The target is a chloroplastic pentatricopeptide repeat-containing protein from *Sesamum radiatum*, and the binder is an antibody Fv with a heavy and a light variable domain, each chain numbered sequentially from its first residue.

Target sequence: MISAYSKYGSVESAKELYDQMAEKDLLLYNAMIACFAQNNRAKEALQLFDEMLKPNANVQPDKMTLASAISACSQLGDSKYGTWIETYMRELGIGMDDHLATSFIDLYAKCGNIDKAHELFKSLQKGI

Starting design: VH: EVQLVESGGGLIQPGGSLRLSCAASGLNINKGAMSWVRQAPGKGLEWVSVIRGGGNTHYADSVKGRFTISRDNSKNTLYLQMNSLRAEDTAVYYCARFGIRDYSWGQGTLVTVSS VL: DIQMTQSPSSLSASVGDRVTITCQASQDVSYLLNWYQQKPGKAPKLLIYDADDLETGVPSRFSGSGSGTDFTFTISSLQPEDIATYYCQQIDGAPYTFGQGTRLEIK

Predicted starting complex, target first:
Amino acid sequence: MISAYSKYGSVESAKELYDQMAEKDLLLYNAMIACFAQNNRAKEALQLFDEMLKPNANVQPDKMTLASAISACSQLGDSKYGTWIETYMRELGIGMDDHLATSFIDLYAKCGNIDKAHELFKSLQKGI
Amino acid sequence: EVQLVESGGGLIQPGGSLRLSCAASGLNINKGAMSWVRQAPGKGLEWVSVIRGGGNTHYADSVKGRFTISRDNSKNTLYLQMNSLRAEDTAVYYCARFGIRDYSWGQGTLVTVSS
Amino acid sequence: DIQMTQSPSSLSASVGDRVTITCQASQDVSYLLNWYQQKPGKAPKLLIYDADDLETGVPSRFSGSGSGTDFTFTISSLQPEDIATYYCQQIDGAPYTFGQGTRLEIK
Repeated sequence: MISAYSKYGSVESAKELYDQMAEKDLLLYNAMIACFAQNNRAKEALQLFDEMLKPNANVQPDKMTLASAISACSQLGDSKYGTWIETYMRELGIGMDDHLATSFIDLYAKCGNIDKAHELFKSLQKGI
Repeated sequence: EVQLVESGGGLIQPGGSLRLSCAASGLNINKGAMSWVRQAPGKGLEWVSVIRGGGNTHYADSVKGRFTISRDNSKNTLYLQMNSLRAEDTAVYYCARFGIRDYSWGQGTLVTVSS
Repeated sequence: DIQMTQSPSSLSASVGDRVTITCQASQDVSYLLNWYQQKPGKAPKLLIYDADDLETGVPSRFSGSGSGTDFTFTISSLQPEDIATYYCQQIDGAPYTFGQGTRLEIK
């Protein structure tokens, strides 16, 4: 439902649906964060991601969450938060798959960290 | 509200062993990195060991081979097994969470290694 | 290992003064540096994470800046309750080393 509203450019309708939900599960967080990230609302995407990171939150980010958060970092040019997310993945033991690696390559390239983007690109080609 | 409660400290002779426990509530110890940090009397903070969410571990050189970090996920409890204790291991030992927007410390437990 | 060199090791200042503490890493740690306040007999309290982000509930007179190897911690207007020892810590890689500490006193 939220994905359909995002596809048709109705972020406010998706937000209203999200706000009506009594329980926020991982699927709902992922859908809304992706909606914000895909509709040039990167700051709101990261604010929602921050809510998931709180110690009292009932959910934990997965690879889909991280991909959307990194996309939002790319739109904002926020290499600091993106670097932190990479560290967060290490501390949780979440592996870098091809989708996440592509998202980080885009972030680092857009932020001018070409050496890091190149390293990841080489790693992706070798790991395939 | 996150709570980390250390226990198991005490007075021990050089060469002895102790096992420290850190009971956690308000967070899940297997969902991120957990560390032990120590502070000798009147001295600064020294990181000791970490166990990460994926289970891999690292140790400070000063304790490698003598200390073992572990966890029991069913009890939500972190452990530090300390063997071959030396006088320089005398410190308050804290358990702590770093690196995941949940920066929590326990109150510490004192370990004194003395003849 | 990444060494953290903190300066000064101690300082005294008057209430209302601007206080600055620096921390230098032996290699690039990006933004992965925390600042802690520790009062006698207490566990360290996080003030600043990721170089410049203020922890929830920490007064706005505390701030951090820097990246890479050179970091600064600032108290814009010193208060009596700020008497403590302050530590930096890098979290880029194990061992997650601390600076040696800065003891802050009020004149």

Both the structures and the binding effects described here are computed predictions, and none of them has been measured.

Trial 1 combines three edits: heavy G32R, heavy R101K and light Y31F. Together they rank worse than the starting design, which remains the current lead. Heavy R101, in the third heavy loop, forms a salt bridge with target D50, hydrogen-bonds to target Y81 and lies against target Y81 and W84. Light Y31, in the first light loop, rests on target K80, while heavy G32 only comes near target L92. With the edits in place, the prediction settles on no reliable placement, so the new side chains cannot be assigned contacts. Nor can the loss be pinned on any one of the three.

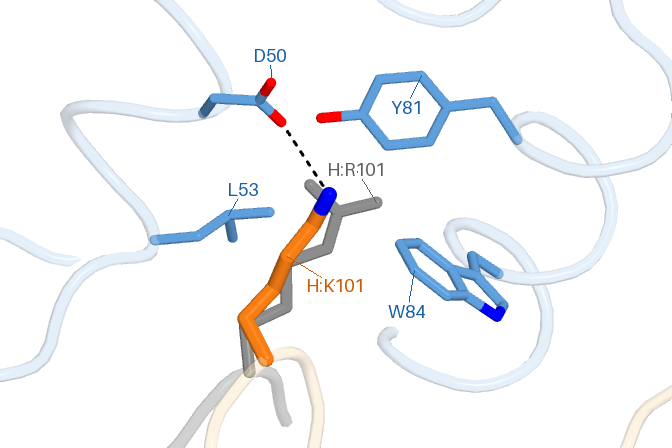
Heavy R101K, shown with target D50, L53, Y81 and W84; the old side chain is gray, the new one orange and the target's residues blue. Dashes in these pictures mark polar contacts in a single prediction; a bond that most other predictions lack is treated as absent in the text.

Trial 2 makes the edit light D53L, in the second light loop. Predicted binding is weaker, and the current lead is unchanged. Light D53 pairs its negative charge with the positive charge of target K80. Leucine is of similar size but has no charge, so the likely reason for the drop is the lost salt bridge. The edited complex has no dependable predicted pose, which leaves leucine's own surroundings unknown.

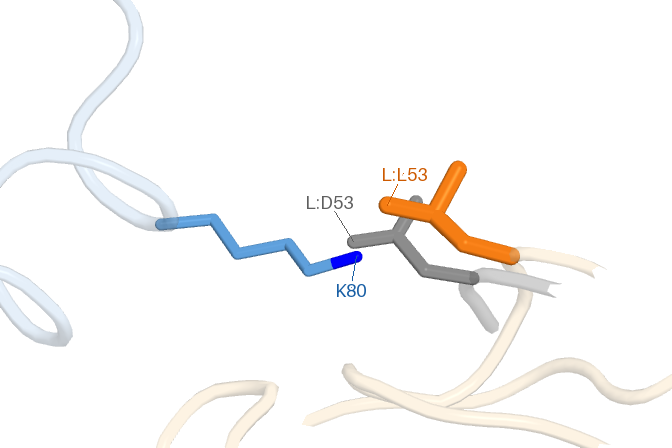
Light D53L near target K80, with the variant laid onto the earlier design's pose.

Trial 3 turns to the second heavy loop with the edit heavy R52Y. The edit is predicted to impair binding, and the lead stays as it was. Heavy R52 forms a salt bridge with target E91 and packs against it, although it also sits close to target R90, which carries the same charge. Tyrosine could offer an aromatic surface here but no positive charge to answer E91, which probably matters more than relief from R90. Once again the variant's pose is too uncertain to read.

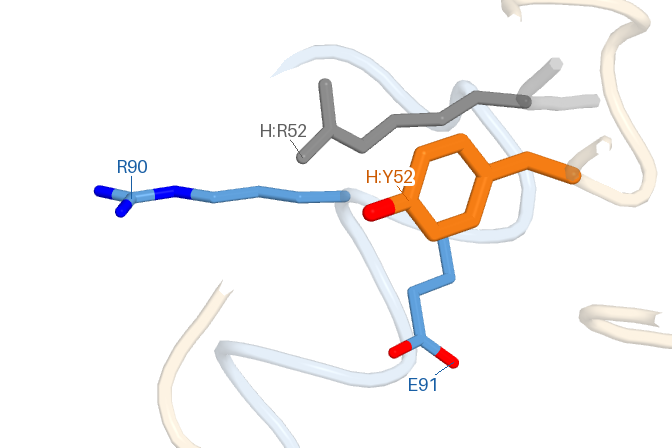
Heavy R52Y, shown with target R90 and E91.

Trial 4 returns to the third heavy loop with heavy R101N, this time as a single edit. It ranks worse than the current lead and is set aside. Arginine at this position reaches target D50 with its charge and covers target Y81 and W84 with its long side chain. Asparagine is polar but short and neutral, so it probably cannot do either job as well. No confident arrangement is predicted for it, so that remains an inference from size and charge.

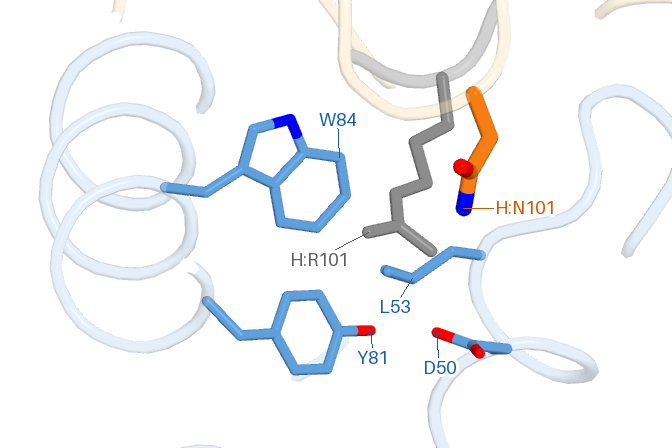
Heavy R101N, shown with target D50, L53, Y81 and W84.

Trial 5 tests heavy K31R, in the first heavy loop. Predicted affinity rises, and the edit is carried forward into a new current lead. Heavy K31 does little more than lie against target Q60. Arginine keeps that packing, and its side chain also hydrogen-bonds to the backbone of target M52 and A57. Both residues are positively charged, but arginine's larger, flatter head group can form more hydrogen bonds, which may explain the gain.

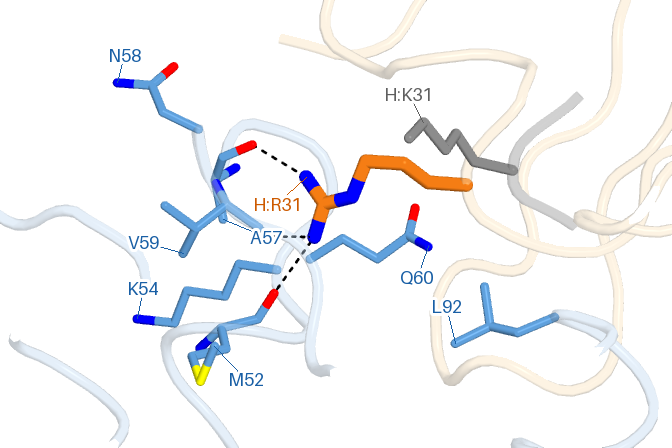
Heavy K31R, shown with target M52, K54, A57, N58, V59, Q60 and L92.

Trial 6, built on that lead, makes the edit heavy A33G, also in the first heavy loop. Predicted binding is stronger, and glycine joins the current lead. Heavy A33 touches target E91 with its small side chain. Glycine has no side chain to do this, yet its backbone now hydrogen-bonds with the backbone of E91. Removing the methyl group may let the two chains come closer. Nearby, heavy R52 now packs on target R90 and heavy I100 on target E91, while light L32 gives up its contact with target T87.

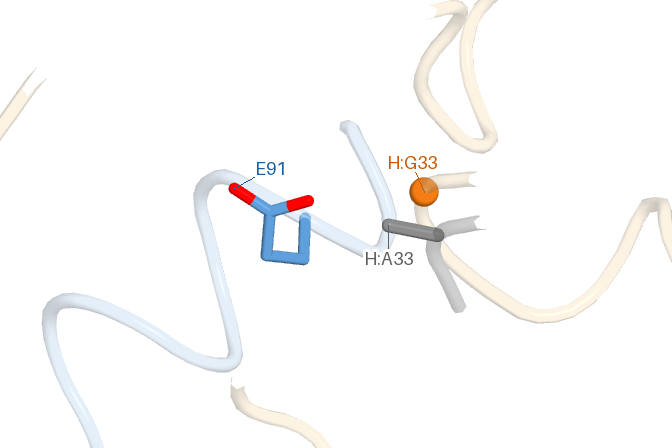
Heavy A33G beside target E91.

Trial 7 brings together heavy G54N, heavy I100A and heavy D102P. The combination ranks worse, so none of the three is kept. Asparagine at heavy 54 retains the backbone hydrogen bond that glycine makes with target L92, and its side chain adds a hydrogen bond to the backbone of target G93. Proline at heavy 102 rests on target P55, which aspartate merely approaches. Alanine at heavy 100 still meets target Y88 but no longer packs on target E91, as isoleucine does. Elsewhere, heavy R52 loses its packing on target R90, and the backbone of light I91 loses its hydrogen bond to the same residue. The shortened side chain at heavy 100 is a plausible weak point, but the trial does not isolate it.

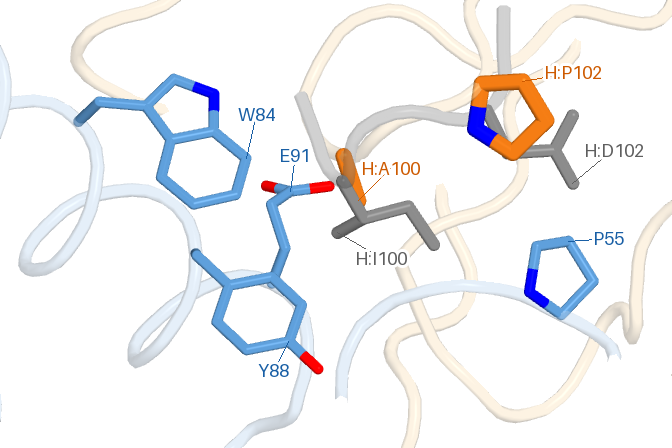
Heavy I100A and heavy D102P, shown with target P55, W84, Y88 and E91.

Trial 8 makes the edit light L32R, in the first light loop. Predicted affinity falls, and leucine stays. Light L32 packs on target T83. Arginine touches both T83 and T87 and hydrogen-bonds to T87, so on local contacts alone it looks like an improvement. A charged side chain, however, gives up favorable contact with water when it is buried, and a single new hydrogen bond may not repay that cost. The backbone hydrogen bond from light I91 to target R90 also disappears.

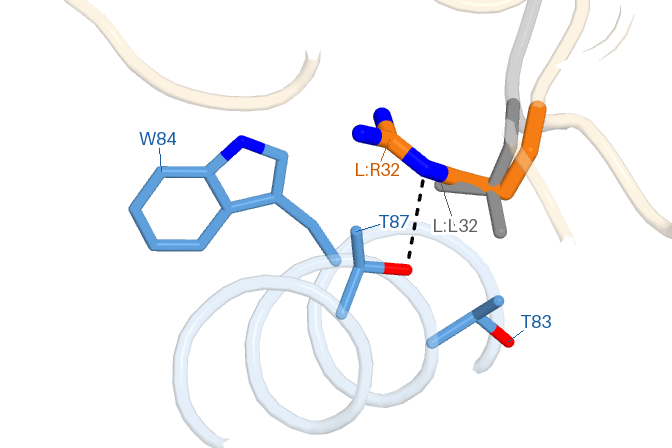
Light L32R, shown with target T83, W84 and T87.

Trial 9 revisits the second light loop with light D53Q. It is predicted to impair binding, and the current lead stands. Aspartate here holds target K80 through a salt bridge, whereas glutamine comes only marginally close to it. Glutamine is polar and somewhat longer, but it is neutral. As with leucine at this position, the missing negative charge is the simplest explanation.

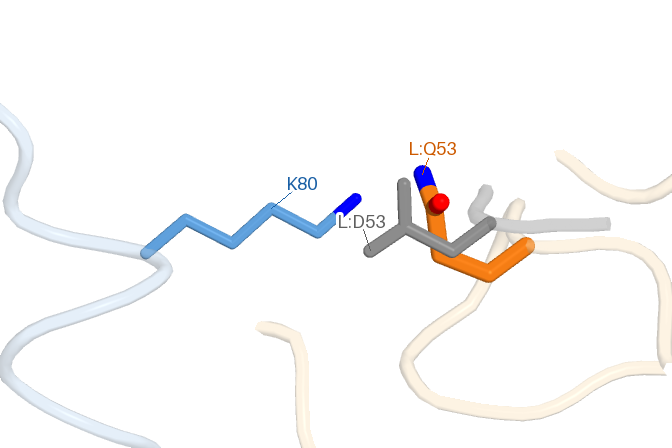
Light D53Q near target K80.

Trial 10 makes the edit light I91Q, in the third light loop. Predicted binding is far weaker, and isoleucine is retained. The backbone of light I91 hydrogen-bonds to target R90. With glutamine that bond is gone, and the residue makes only slight contact with target T87. Heavy R52 also loses its packing on R90, and heavy I100 its packing on target E91. Swapping a greasy side chain for a polar one may disturb how this loop sits, but the contacts alone do not fully account for so large a drop.

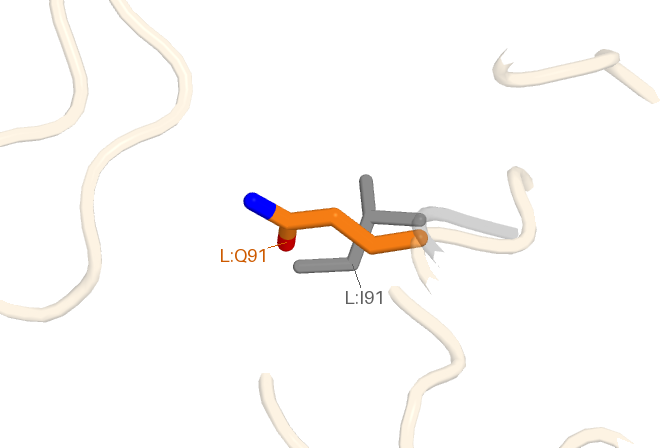
Light I91Q, with no target residue close enough to be drawn.

Trial 11 makes the edit light D52Y, in the second light loop. The variant ranks worse, and aspartate remains in the lead. Light D52 forms a salt bridge with target K80, alongside the one made by light D53. Tyrosine packs instead on target D115 and K116, and the whole binder shifts in its predicted pose. Light Y31 gains a hydrogen bond to target E86, but heavy R31 no longer packs on target Q60, and heavy R52 moves away from target R90. The loss of a negative charge facing K80 probably contributes.

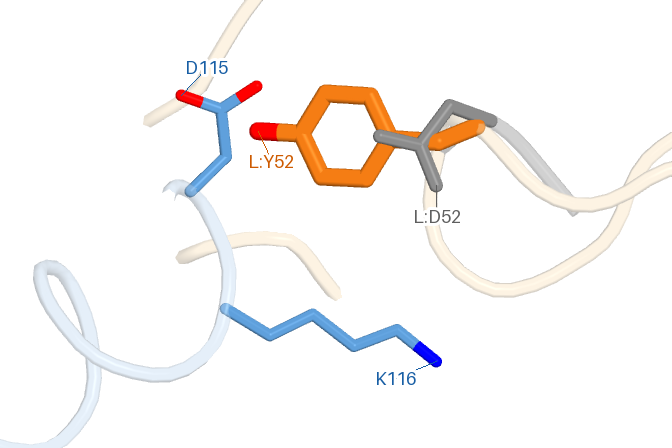
Light D52Y, shown with target D115 and K116, with the old binder laid onto the new pose.

Trial 12 makes the edit light D92I, in the third light loop. Predicted binding is about the same, so the current lead is kept. Light D92 reaches target R90 through a hydrogen bond from its backbone, and isoleucine makes the same bond. Because the side chain is not what forms this contact, changing it may matter little. The neighboring light I91 loses its own backbone bond to R90, while light L32 gains packing on target W84.

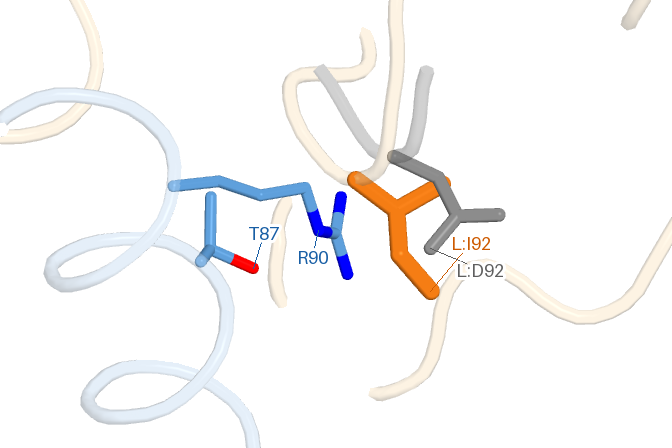
Light D92I, shown with target T87 and R90.

Trial 13 makes the edit heavy R101M. Predicted affinity decreases, and arginine stays. In the current lead, heavy R101 forms a salt bridge with target D50 and packs on target L53, Y81 and W84. Methionine is long enough to keep touching L53 and W84, but it loses Y81 and cannot pair with D50. Since much of the greasy contact survives, the missing positive charge is the likelier cause.

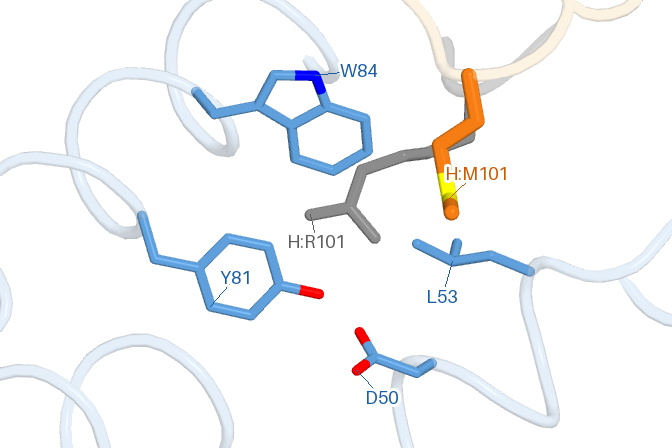
Heavy R101M, shown with target D50, L53, Y81 and W84.

Trial 14 combines heavy G54N, heavy I100T and light A94T. The set is predicted to improve binding, and all three edits enter the current lead. Heavy N54 behaves as it does in trial 7, keeping the backbone bond with target L92 while its side chain hydrogen-bonds to the backbone of target G93 and packs there. Threonine at heavy 100 still packs on both target Y88 and E91, unlike the alanine tried earlier. Light position 94 has no steady target contact before or after. Light Y96 gains packing on target R90, while heavy R31 loses its packing on target Q60. The new contacts at heavy 54 may help, but the gain belongs to the set.

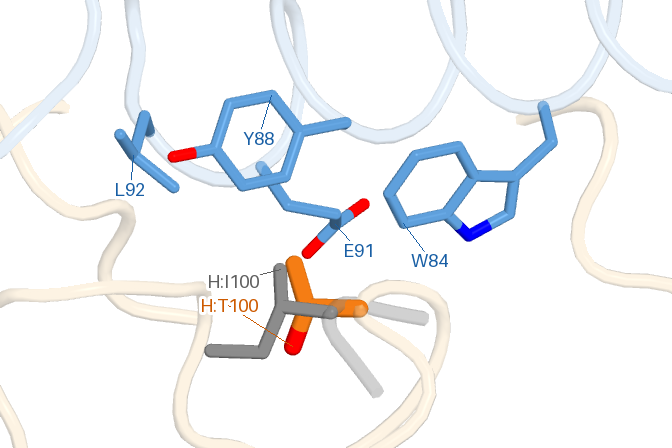
Heavy I100T, shown with target W84, Y88, E91 and L92.

Trial 15 combines heavy G33Y, light D53Y and light I91N. Predicted binding is far weaker, and the lead is unchanged. Heavy G33 lies close enough to target E91 for a backbone-to-backbone hydrogen bond, light D53 holds target K80 by charge, and the backbone of light I91 bonds to target R90. The edited design has no reliable pose, so the fate of each contact is unknown. A bulky tyrosine at heavy 33 may well crowd the close approach there, but the three effects cannot be separated.

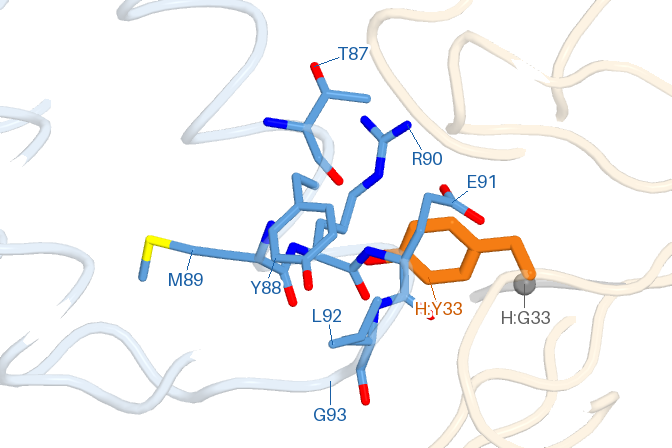
Heavy G33Y, shown with target T87, Y88, M89, R90, E91, L92 and G93, with the variant laid onto the earlier design's pose.

The overall best is therefore the design from trial 14, which carries heavy K31R, A33G, G54N and I100T and light A94T. Its predicted binding is far stronger than the starting design's, though its modelled interface is only moderately certain.

Final design: VH: EVQLVESGGGLIQPGGSLRLSCAASGLNINRGGMSWVRQAPGKGLEWVSVIRGNGNTHYADSVKGRFTISRDNSKNTLYLQMNSLRAEDTAVYYCARFGTRDYSWGQGTLVTVSS VL: DIQMTQSPSSLSASVGDRVTITCQASQDVSYLLNWYQQKPGKAPKLLIYDADDLETGVPSRFSGSGSGTDFTFTISSLQPEDIATYYCQQIDGTPYTFGQGTRLEIK

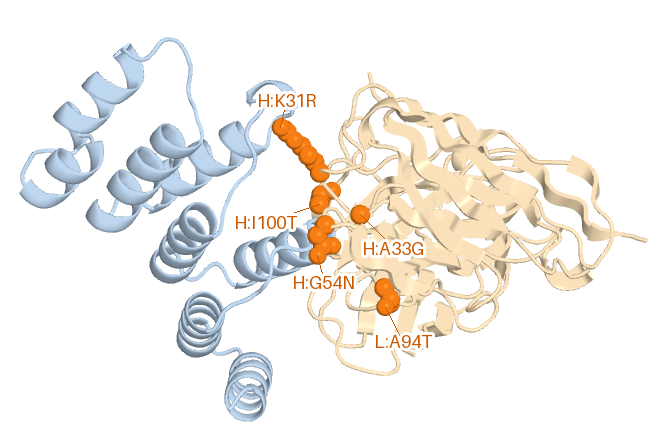
The whole final complex, with the target pale blue, the binder pale orange and the side chains that differ from the start shown as orange spheres.

For this target, the predictions favor a binder that matches charge and keeps its backbone close. Target K80 calls for negative side chains at light 52 and 53, where every neutral replacement tried ranks worse, one of them within a set. Target E91 favors a positive side chain at heavy 52 and glycine at heavy 33, where bulk looks risky. Arginine suits heavy 101, beside target D50 and W84; neutral replacements rank worse, while lysine was tried only alongside other edits. Arginine also suits heavy 31, where it can reach the target's backbone. Leucine is preferred to arginine at light 32, and isoleucine to glutamine at light 91, whereas light 92 tolerates a change of side chain. Asparagine at heavy 54 and threonine at heavy 100 look promising, but their separate contributions remain untested.